Binding a mixed-charge strand face: worked problems on the DUF6265 domain-containing protein

How does a small helical protein hold on to a surface that is partly greasy and partly charged? The target here is a DUF6265 domain-containing protein from Xanthomonadaceae. Its binding site is a face of β-strands edged by loops, where aromatic and aliphatic side chains sit among arginines, lysines and acids. A binder must cover the nonpolar patches without burying charges that have no partner. All structures and binding effects here come from computation; none was measured in an experiment.

Target sequence: MPRLQPLAWMLGSWQRTGLPEGDCGYERWHPDGSGFAGVGARLKDGRLVFEERLRLEADSDGVFYVADVAENTHPVRFRLVAQAGHRAIFENPEHDFPKRIAYRLDGDVLEVSTSGNGREVVFRFRRSSAATLDRGD

Starting binder sequence: MSLEERLKKFQEMKAYMRAAIKKAKEKAKKSSPEEAARIYRETLEELEDIVGQSLPGAHNKLLDEAQRLLDEAEEKARKEQ

Computed backbone of the complex, before any changes:
């Protein structure tokens, strides 16, 4: 996927950090057809309490971060507006919140900043061992 | 999760957030504009914590609503000083 290759650093498994003891969360990305497919999950006391389905897609209009939000009848699309190294910024100014989703990888820490209208909510992850998390042996 | 289960979980989170905003509005009605701004700022911090307990891609109009209430209270406080 040549058009998504600058975002290949997002691929893999990411374990959420900074959660209360007994809680966990993750985000996973893998190649899927002409795009990347992602899953975000939040667990509390071993129970899945939130899940979202994500995609990175490229078309004639650009590269898009696509969130399948359960409250909408249609996925929400955020256009890639800036990319350099291990940083990518996606925007949808017509969305209420967030209007911007920014991914940054610094060392082994993936920071996902969601923002809009003067507010910011940040999610932090560390790269997980793919062999440990992805194997069902 | 099924689509139905995902929707239910987000709706439950949103209901809690709506209740927090409603309480803040009731307190703010009995307060000076400066005190109302303080109430809404604290409510926004609570809502941000709740959203941070979910996922990055979650749609959330309620943060935007709470921000508008704070902005209005702050503007009123500036005019009445």
């Amino acid at each position: 996927m040549p058009r998504l290759q600058p975002l290949a650093w997002m691929l893999g498994s990411w374990q959420r950090t900074g959660l209360p003891e007994g809680d966990c969360g993750y985000e996973r990305w893998h190649p899927d057809g002409s795009g990347f497919a992602g899953v975000g999950a939040r667990l509390k006391d071993g129970r899945l309490v939130f899940e979202e389905r994500l995609r990175l897609e490229a078309d004639s209009d650009g590269v898009f971060y696509v969130a399948d939000v359960a409250e909408n009848t249609h996925p929400v699309r955020f256009r890639l507006v800036a990319q350099a190294g291990h940083r990518a910024i996606f925007e949808n100014p017509e969305h209420d919140f967030p209007k911007r989703i920014a991914y940054r990888l610094d060392g082994d820490v993936l920071e996902v900043s969601t923002s809009g209208n003067g507010r910011e909510v940040v999610f932090r992850f560390r790269r997980s061992s793919a062999a440990t998390l992805d194997r069902g042996d | 999760m099924s689509l139905e289960e995902r929707l239910k979980k987000f709706q439950e989170m949103k209901a809690y957030m709506r209740a927090a905003i409603k309480k803040a509005k009731e307190k703010a009605k009995k307060s000076s504009p400066e005190e109302a701004a303080r109430i809404y700022r604290e409510t926004l911090e609570e809502l941000e914590d709740i959203v941070g307990q979910s996922l990055p891609g979650a749609h959330n109009k309620l943060l935007d609503e709470a921000q508008r209430l704070l902005d209005e209270a702050e503007e009123k406080a500036r005019k009445e000083q």

The binder is an 81-residue minibinder with three helices. Its helix 1 lies over target F50, E51, A70 and E71. Helix 2 reaches R119 and V121, and ends near R16 and R42. The loop after it, from L55 to K61, crosses the middle of the site, and helix 3 adds contacts to F97, N117 and R119. Each mutant below is compared with the reference, the best design so far, which at first is the starting binder. A mutant replaces the reference only if it is predicted to be better.

Mutant 1. Problem: Q53 lies near the end of binder helix 2. What does Q to E at position 53 do? Solution: The change is predicted to be neutral, and the reference stays. Q53 uses its backbone to hydrogen-bond target R42, and E53 keeps that bond. The new acid also forms a salt bridge with target K44. Opposite charges suit each other here, but the gain may be small because the site is probably open to water.

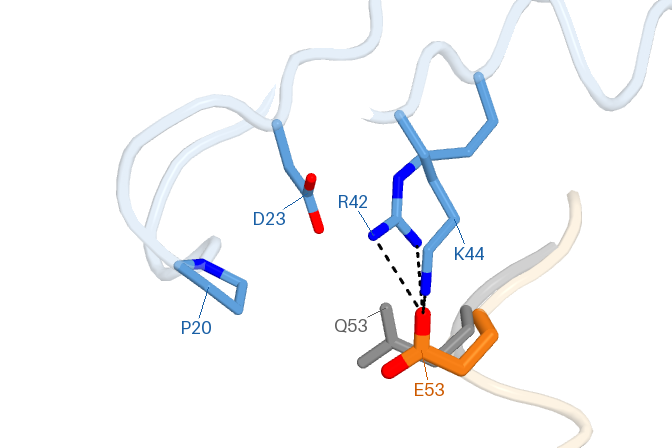
Close-up of Q53E, with the old side chain gray, the new one orange and target residues P20, D23, R42 and K44 blue. Dashes in these pictures mark polar contacts in a single prediction; the text counts only contacts that most of the models share.

Mutant 2. Problem: Keep Q to E at position 53 and add K to P at position 61, in the loop before helix 3. Does the pair work? Solution: No; this mutant is a much poorer predicted binder, and the reference is unchanged. K61 had packed against target D96, but the model gives no reliable placement for the mutant, so its contacts cannot be read. Since Q53E alone is neutral, suspicion falls on K61P, perhaps because proline is rigid and has no positive charge to offer D96.

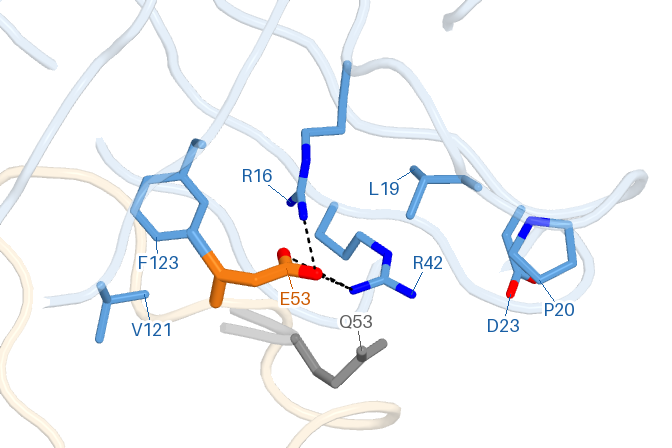
Close-up of Q53E in the double mutant, with target residues R16, L19, P20, D23, R42, V121 and F123.

Mutant 3. Problem: G57 sits in the middle of the binder's loop. Can it become lysine, G to K at position 57? Solution: The change is predicted to be strongly deleterious, so the reference stands. G57 gives a backbone hydrogen bond to target E52, and with lysine the prediction no longer settles on a trustworthy pose. A long side chain probably does not fit where glycine had none, even with an acid nearby.

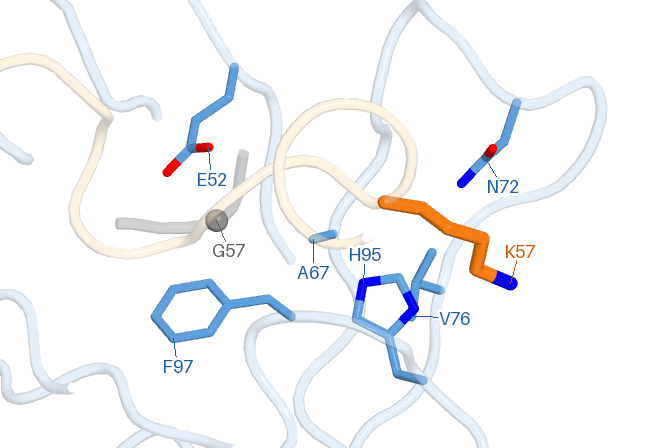
Close-up of G57K laid onto the reference's pose, with target residues E52, A67, N72, V76, H95 and F97.

Mutant 4. Problem: R6 is on binder helix 1. What happens with R to K at position 6, one positive side chain for another? Solution: The mutant is predicted to bind about as well as the reference, which is kept. R6 packs against target E51 and hydrogen-bonds the backbone of D68, but sits close to the like-charged R53. K6 instead forms a salt bridge with E51 and also packs on A70. Exchanging one set of polar contacts for another seems to leave the balance where it was.

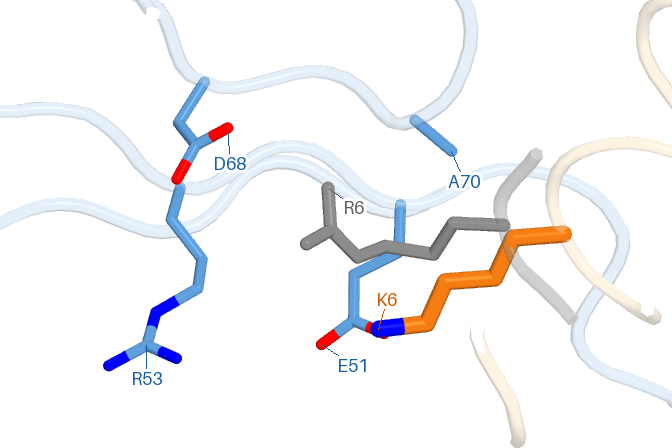
Close-up of R6K, with target residues E51, R53, D68 and A70.

Mutant 5. Problem: Two loop changes come together, L to M at position 55 and G to A at position 57. Are these mild replacements tolerated? Solution: They make a poorer predicted binder, and the reference holds. L55 had packed across target G40, A41, F50, E51 and E52. In the mutant the whole pose differs: M55 lies against F97, P98 and V121, while A57 has no steady contact with the target. The two changes cannot be separated, but leucine's broad contact and glycine's bond to E52 are both lost.

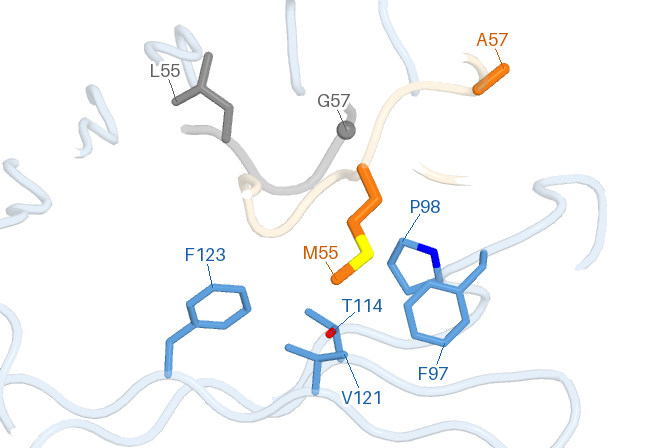
Close-up of L55M and G57A, the old binder laid onto the new pose, with target residues F97, P98, T114, V121 and F123.

Mutant 6. Problem: L44 is on binder helix 2. Would a larger aromatic serve better, L to Y at position 44? Solution: The change is predicted to be severely deleterious; the reference remains. L44 packs against target R119, a partner that an aromatic ring can often suit. Yet the model finds no dependable pose for the mutant, and the contacts do not say why. Perhaps the larger side chain lacks room.

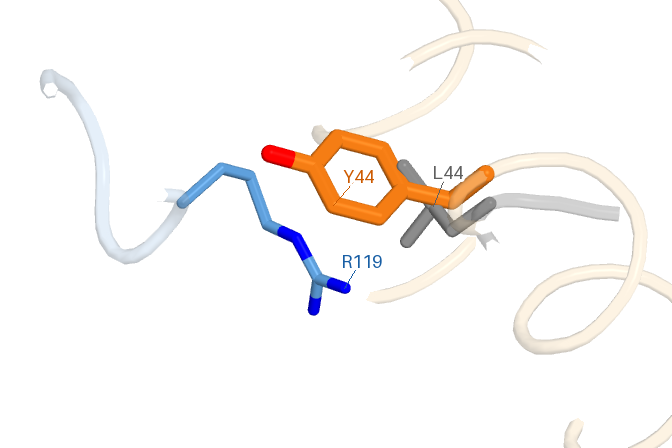
Close-up of L44Y laid onto the reference's pose, with target residue R119.

Mutant 7. Problem: L63 is near the start of binder helix 3. How much does its side chain matter when trimmed by L to A at position 63? Solution: Enough that the mutant is a poorer predicted binder, and the reference is not replaced. L63 packs on target F97, and the mutant's placement is too uncertain to show what remains. The likely reason is size: alanine offers much less nonpolar surface to an aromatic partner.

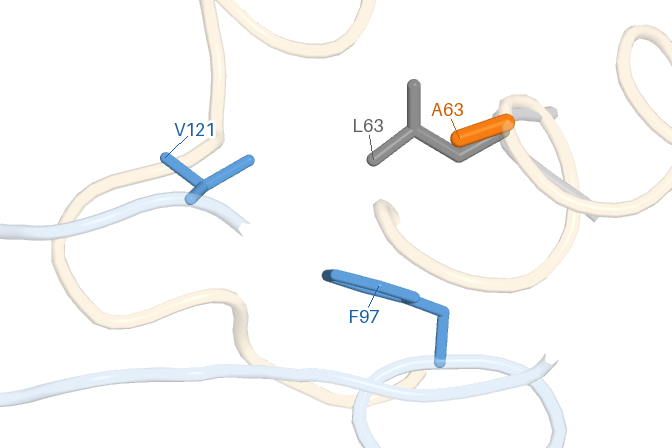
Close-up of L63A laid onto the reference's pose, with target residues F97 and V121.

Mutant 8. Problem: Now change G to I at position 52, at the end of helix 2, and H to K at position 59, in the loop. What is the joint effect? Solution: It is predicted to be heavily deleterious, leaving the reference in place. G52 hydrogen-bonds target R16 through its backbone; H59 packs on V69 and H95 and hydrogen-bonds H95. No credible pose comes out for the mutant. Either change could be at fault, so this result alone assigns no blame.

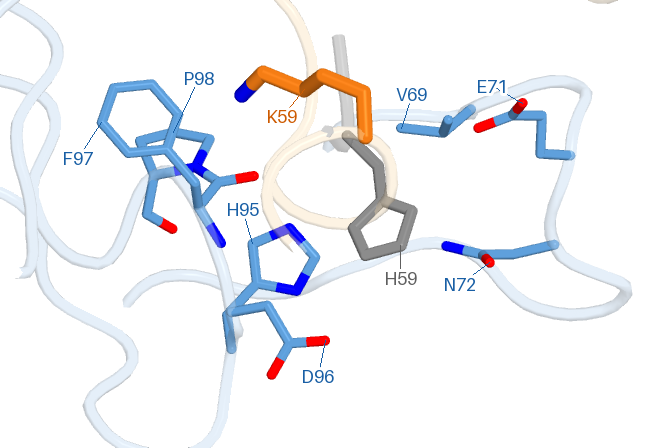
Close-up of H59K in the double mutant, laid onto the reference's pose, with target residues V69, E71, N72, H95, D96, F97 and P98.

Mutant 9. Problem: Take one half of that pair by itself, H to K at position 59. Is it harmless without G52I? Solution: Far from it: the single mutant is a much poorer predicted binder, and the reference stays. Again the model cannot place it with confidence. H59K is therefore enough to do the damage, though G52I may add its own. Target E71 and D96 are nearby, so a positive charge might have looked welcome; losing histidine's compact aromatic ring seems to matter more.

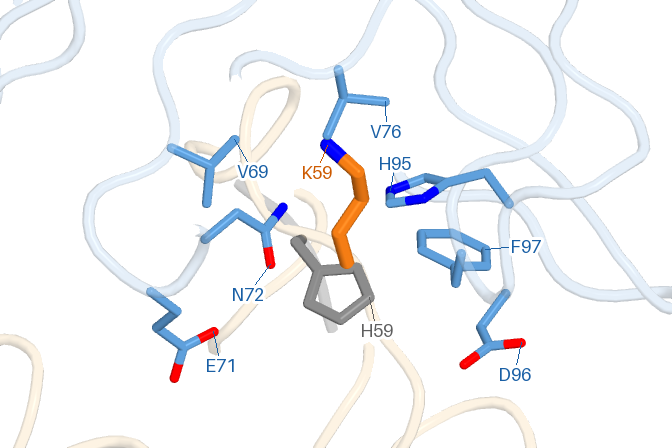
Close-up of H59K alone, laid onto the reference's pose, with target residues V69, E71, N72, V76, H95, D96 and F97.

Mutant 10. Problem: Combine R to A at position 6 with L to P at position 44, one change on each of the first two helices. What follows? Solution: A large predicted loss, so the reference carries on. The contacts of R6 with E51 and D68, and of L44 with R119, can no longer be traced in a reliable pose. Proline commonly disrupts helices, which makes L44P a plausible culprit, but the pair does not isolate it.

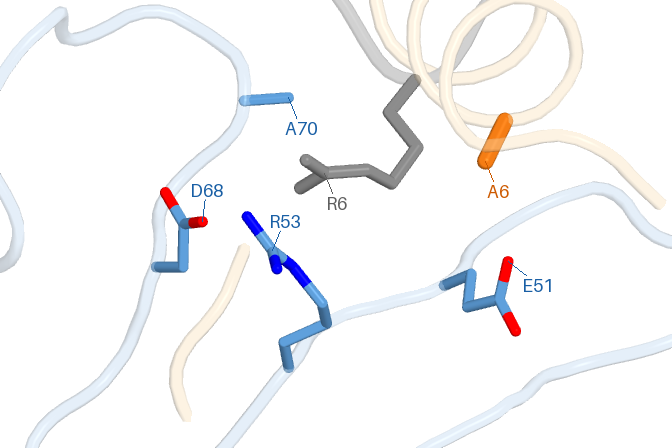
Close-up of R6A in the double mutant, with target residues E51, R53, D68 and A70.

Mutant 11. Problem: Q to E at position 53 returns, now with L to K at position 3 near the start of helix 1. Does the partner matter? Solution: This mutant is a better predicted binder and becomes the reference. E53 again keeps its backbone bond to target R42 and gains the salt bridge with K44. L3 had packed on A70, while K3 only grazes A70 and N72. As Q53E alone is neutral, L3K may contribute, but not through any strong new contact, and it was never tried alone.

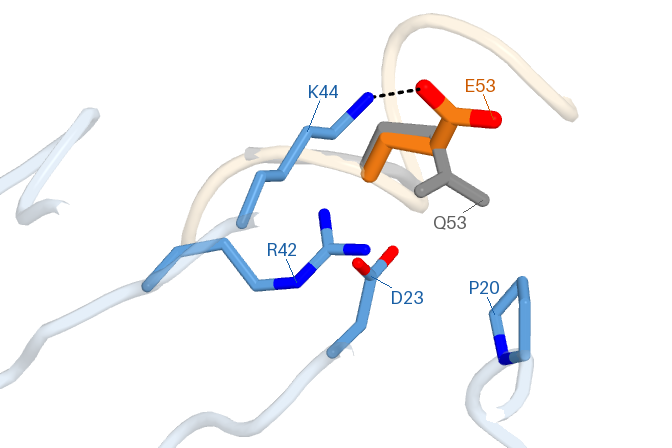
Close-up of Q53E in the double mutant, with target residues P20, D23, R42 and K44.

Mutant 12. Problem: Two residues facing target R119 change at once: L to N at position 44 and Q to L at position 67, on helix 3. Can polar and nonpolar roles be exchanged? Solution: The exchange is predicted to be deleterious, and the reference is retained. N44 now hydrogen-bonds R119, while L67 only packs on it, where Q67 did both. One hydrogen bond replaces another, so the contacts do not fully explain the loss. The original arrangement simply scores as the better fit in the model.

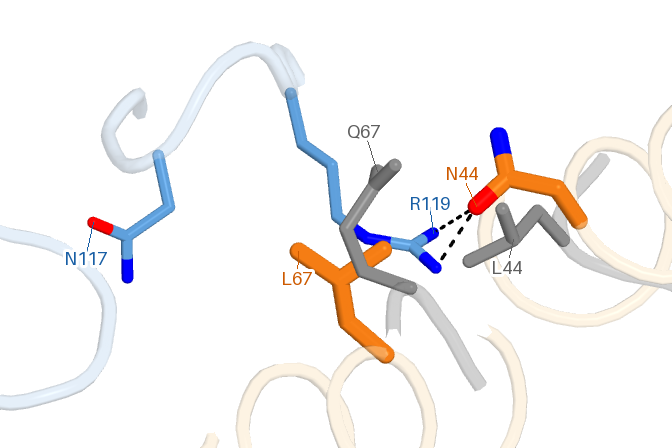
Close-up of Q67L and L44N, the old binder laid onto the new pose, with target residues N117 and R119.

Mutant 13. Problem: Return to helix 1 and remove the charge altogether, with R to L at position 6. Better or worse? Solution: The change is predicted to be beneficial, and the mutant is the new reference. In the previous reference R6 packed on target E51 and A70; L6 packs on L48, F50 and E51. H59 also gains a hydrogen bond to D96, while M1 loses contact with V49 and E51. A nonpolar side chain likely suits L48 and F50 better than a charged one does.

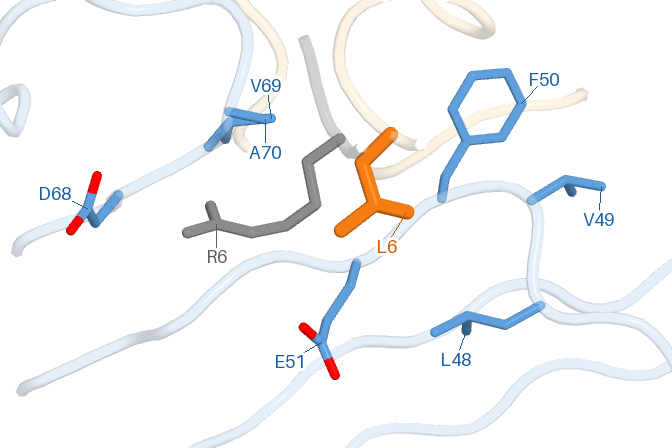
Close-up of R6L, with target residues L48, V49, F50, E51, D68, V69 and A70.

Mutant 14. Problem: Shorten that new side chain, L to A at position 6, and also make N to M at position 60 in the loop. Does the design hold up? Solution: It does not; the mutant is a far poorer predicted binder, and the reference keeps L6. A6 merely brushes target A70, and H59 loses its bond to D96. M60 retains the backbone-to-backbone hydrogen bond with F97. The shrunken contact at position 6 is a likely cause, though N60M cannot be cleared.

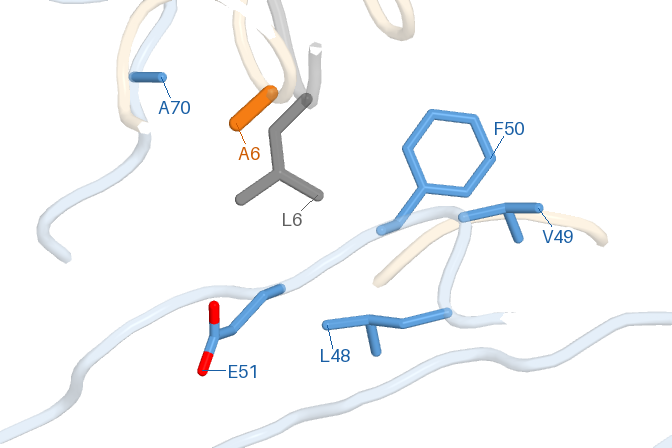
Close-up of L6A in the double mutant, with target residues L48, V49, F50, E51 and A70.

Mutant 15. Problem: K14, on helix 1, forms a salt bridge with target E71. What does K to Q at position 14 cost? Solution: Nothing, it seems: the change is predicted to be beneficial, and the reference is updated. Q14 has no steady contact with the target, and F10 loses its packing on F50 and V69. In return, H59 hydrogen-bonds E71 through its backbone and also bonds to N72. The improved loop contacts may outweigh the lost salt bridge, but that is only an inference.

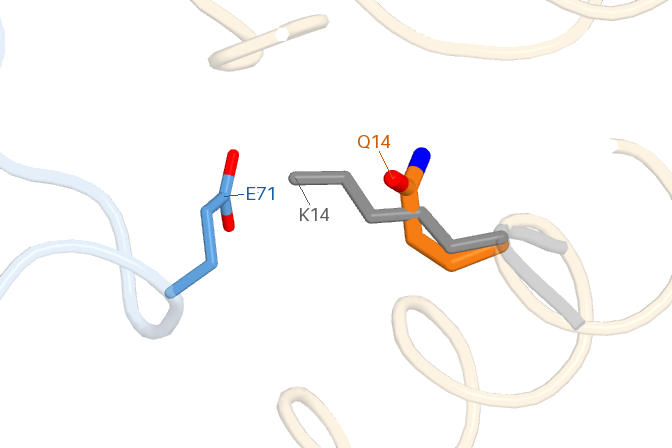
Close-up of K14Q, with target residue E71.

Mutant 16. Problem: Change Y to E at position 16 on helix 1, and A to I at position 58 in the loop. What does the pair bring? Solution: It brings a better predicted binder, which becomes the reference. Neither Y16 nor E16 has a steady contact with the target. A58 made only fleeting contacts, whereas I58 packs on F50, V69 and E71, and H59 now packs on D96. Extra nonpolar surface beside F50 and V69 is a reasonable explanation, but the share due to Y16E is unknown.

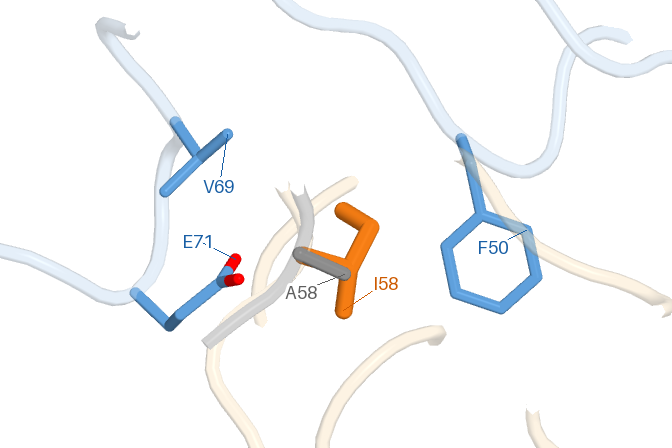
Close-up of A58I in the double mutant, with target residues F50, V69 and E71.

This last mutant is the best design overall, and is predicted to be a much better binder than the starting one. It carries L3K, R6L, K14Q, Y16E, Q53E and A58I.

Final binder sequence: MSKEELLKKFQEMQAEMRAAIKKAKEKAKKSSPEEAARIYRETLEELEDIVGESLPGIHNKLLDEAQRLLDEAEEKARKEQ

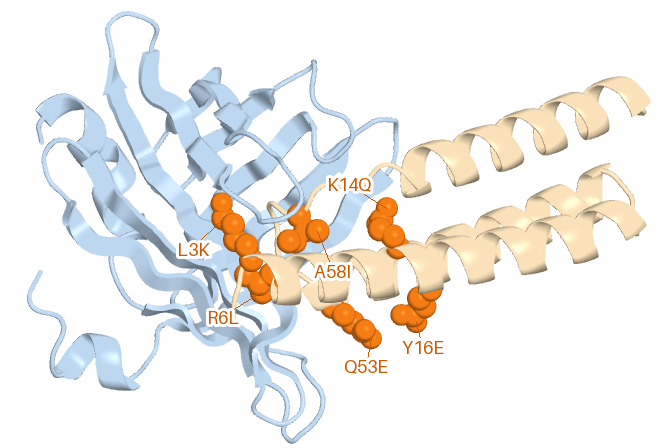
The whole final complex, with the target pale blue, the binder pale orange and the side chains that differ from the start shown as orange spheres.

What does this target want from a binder? Above all, the predictions favor nonpolar side chains over its greasy patches. Position 6 does best with leucine against target L48 and F50; lysine only matches arginine, and alanine appears only in poor pairs. Isoleucine at position 58 looks useful beside F50 and V69, though it was tested only with Y16E. Leucine at 63 is worth keeping for F97, and leucine at 55 probably is too.

The loop is the most demanding part. Histidine at 59 should stay, since lysine fails there even alone. Glycine at 57 should not become lysine, and alanine is doubtful. Proline at 61 and isoleucine at 52 are best avoided, though each was seen only in a pair.

Around target R119, the predictions favor leucine at 44 and glutamine at 67. Tyrosine at 44 fails by itself; asparagine and proline there were tried only in combinations, both poor.

Charge needs judgment. Glutamate at 53 suits K44, but is neutral alone. Lysine at 14 pairs with E71, yet glutamine is predicted to be better. A salt bridge is therefore no guarantee of a gain: weigh it against what the rest of the interface does.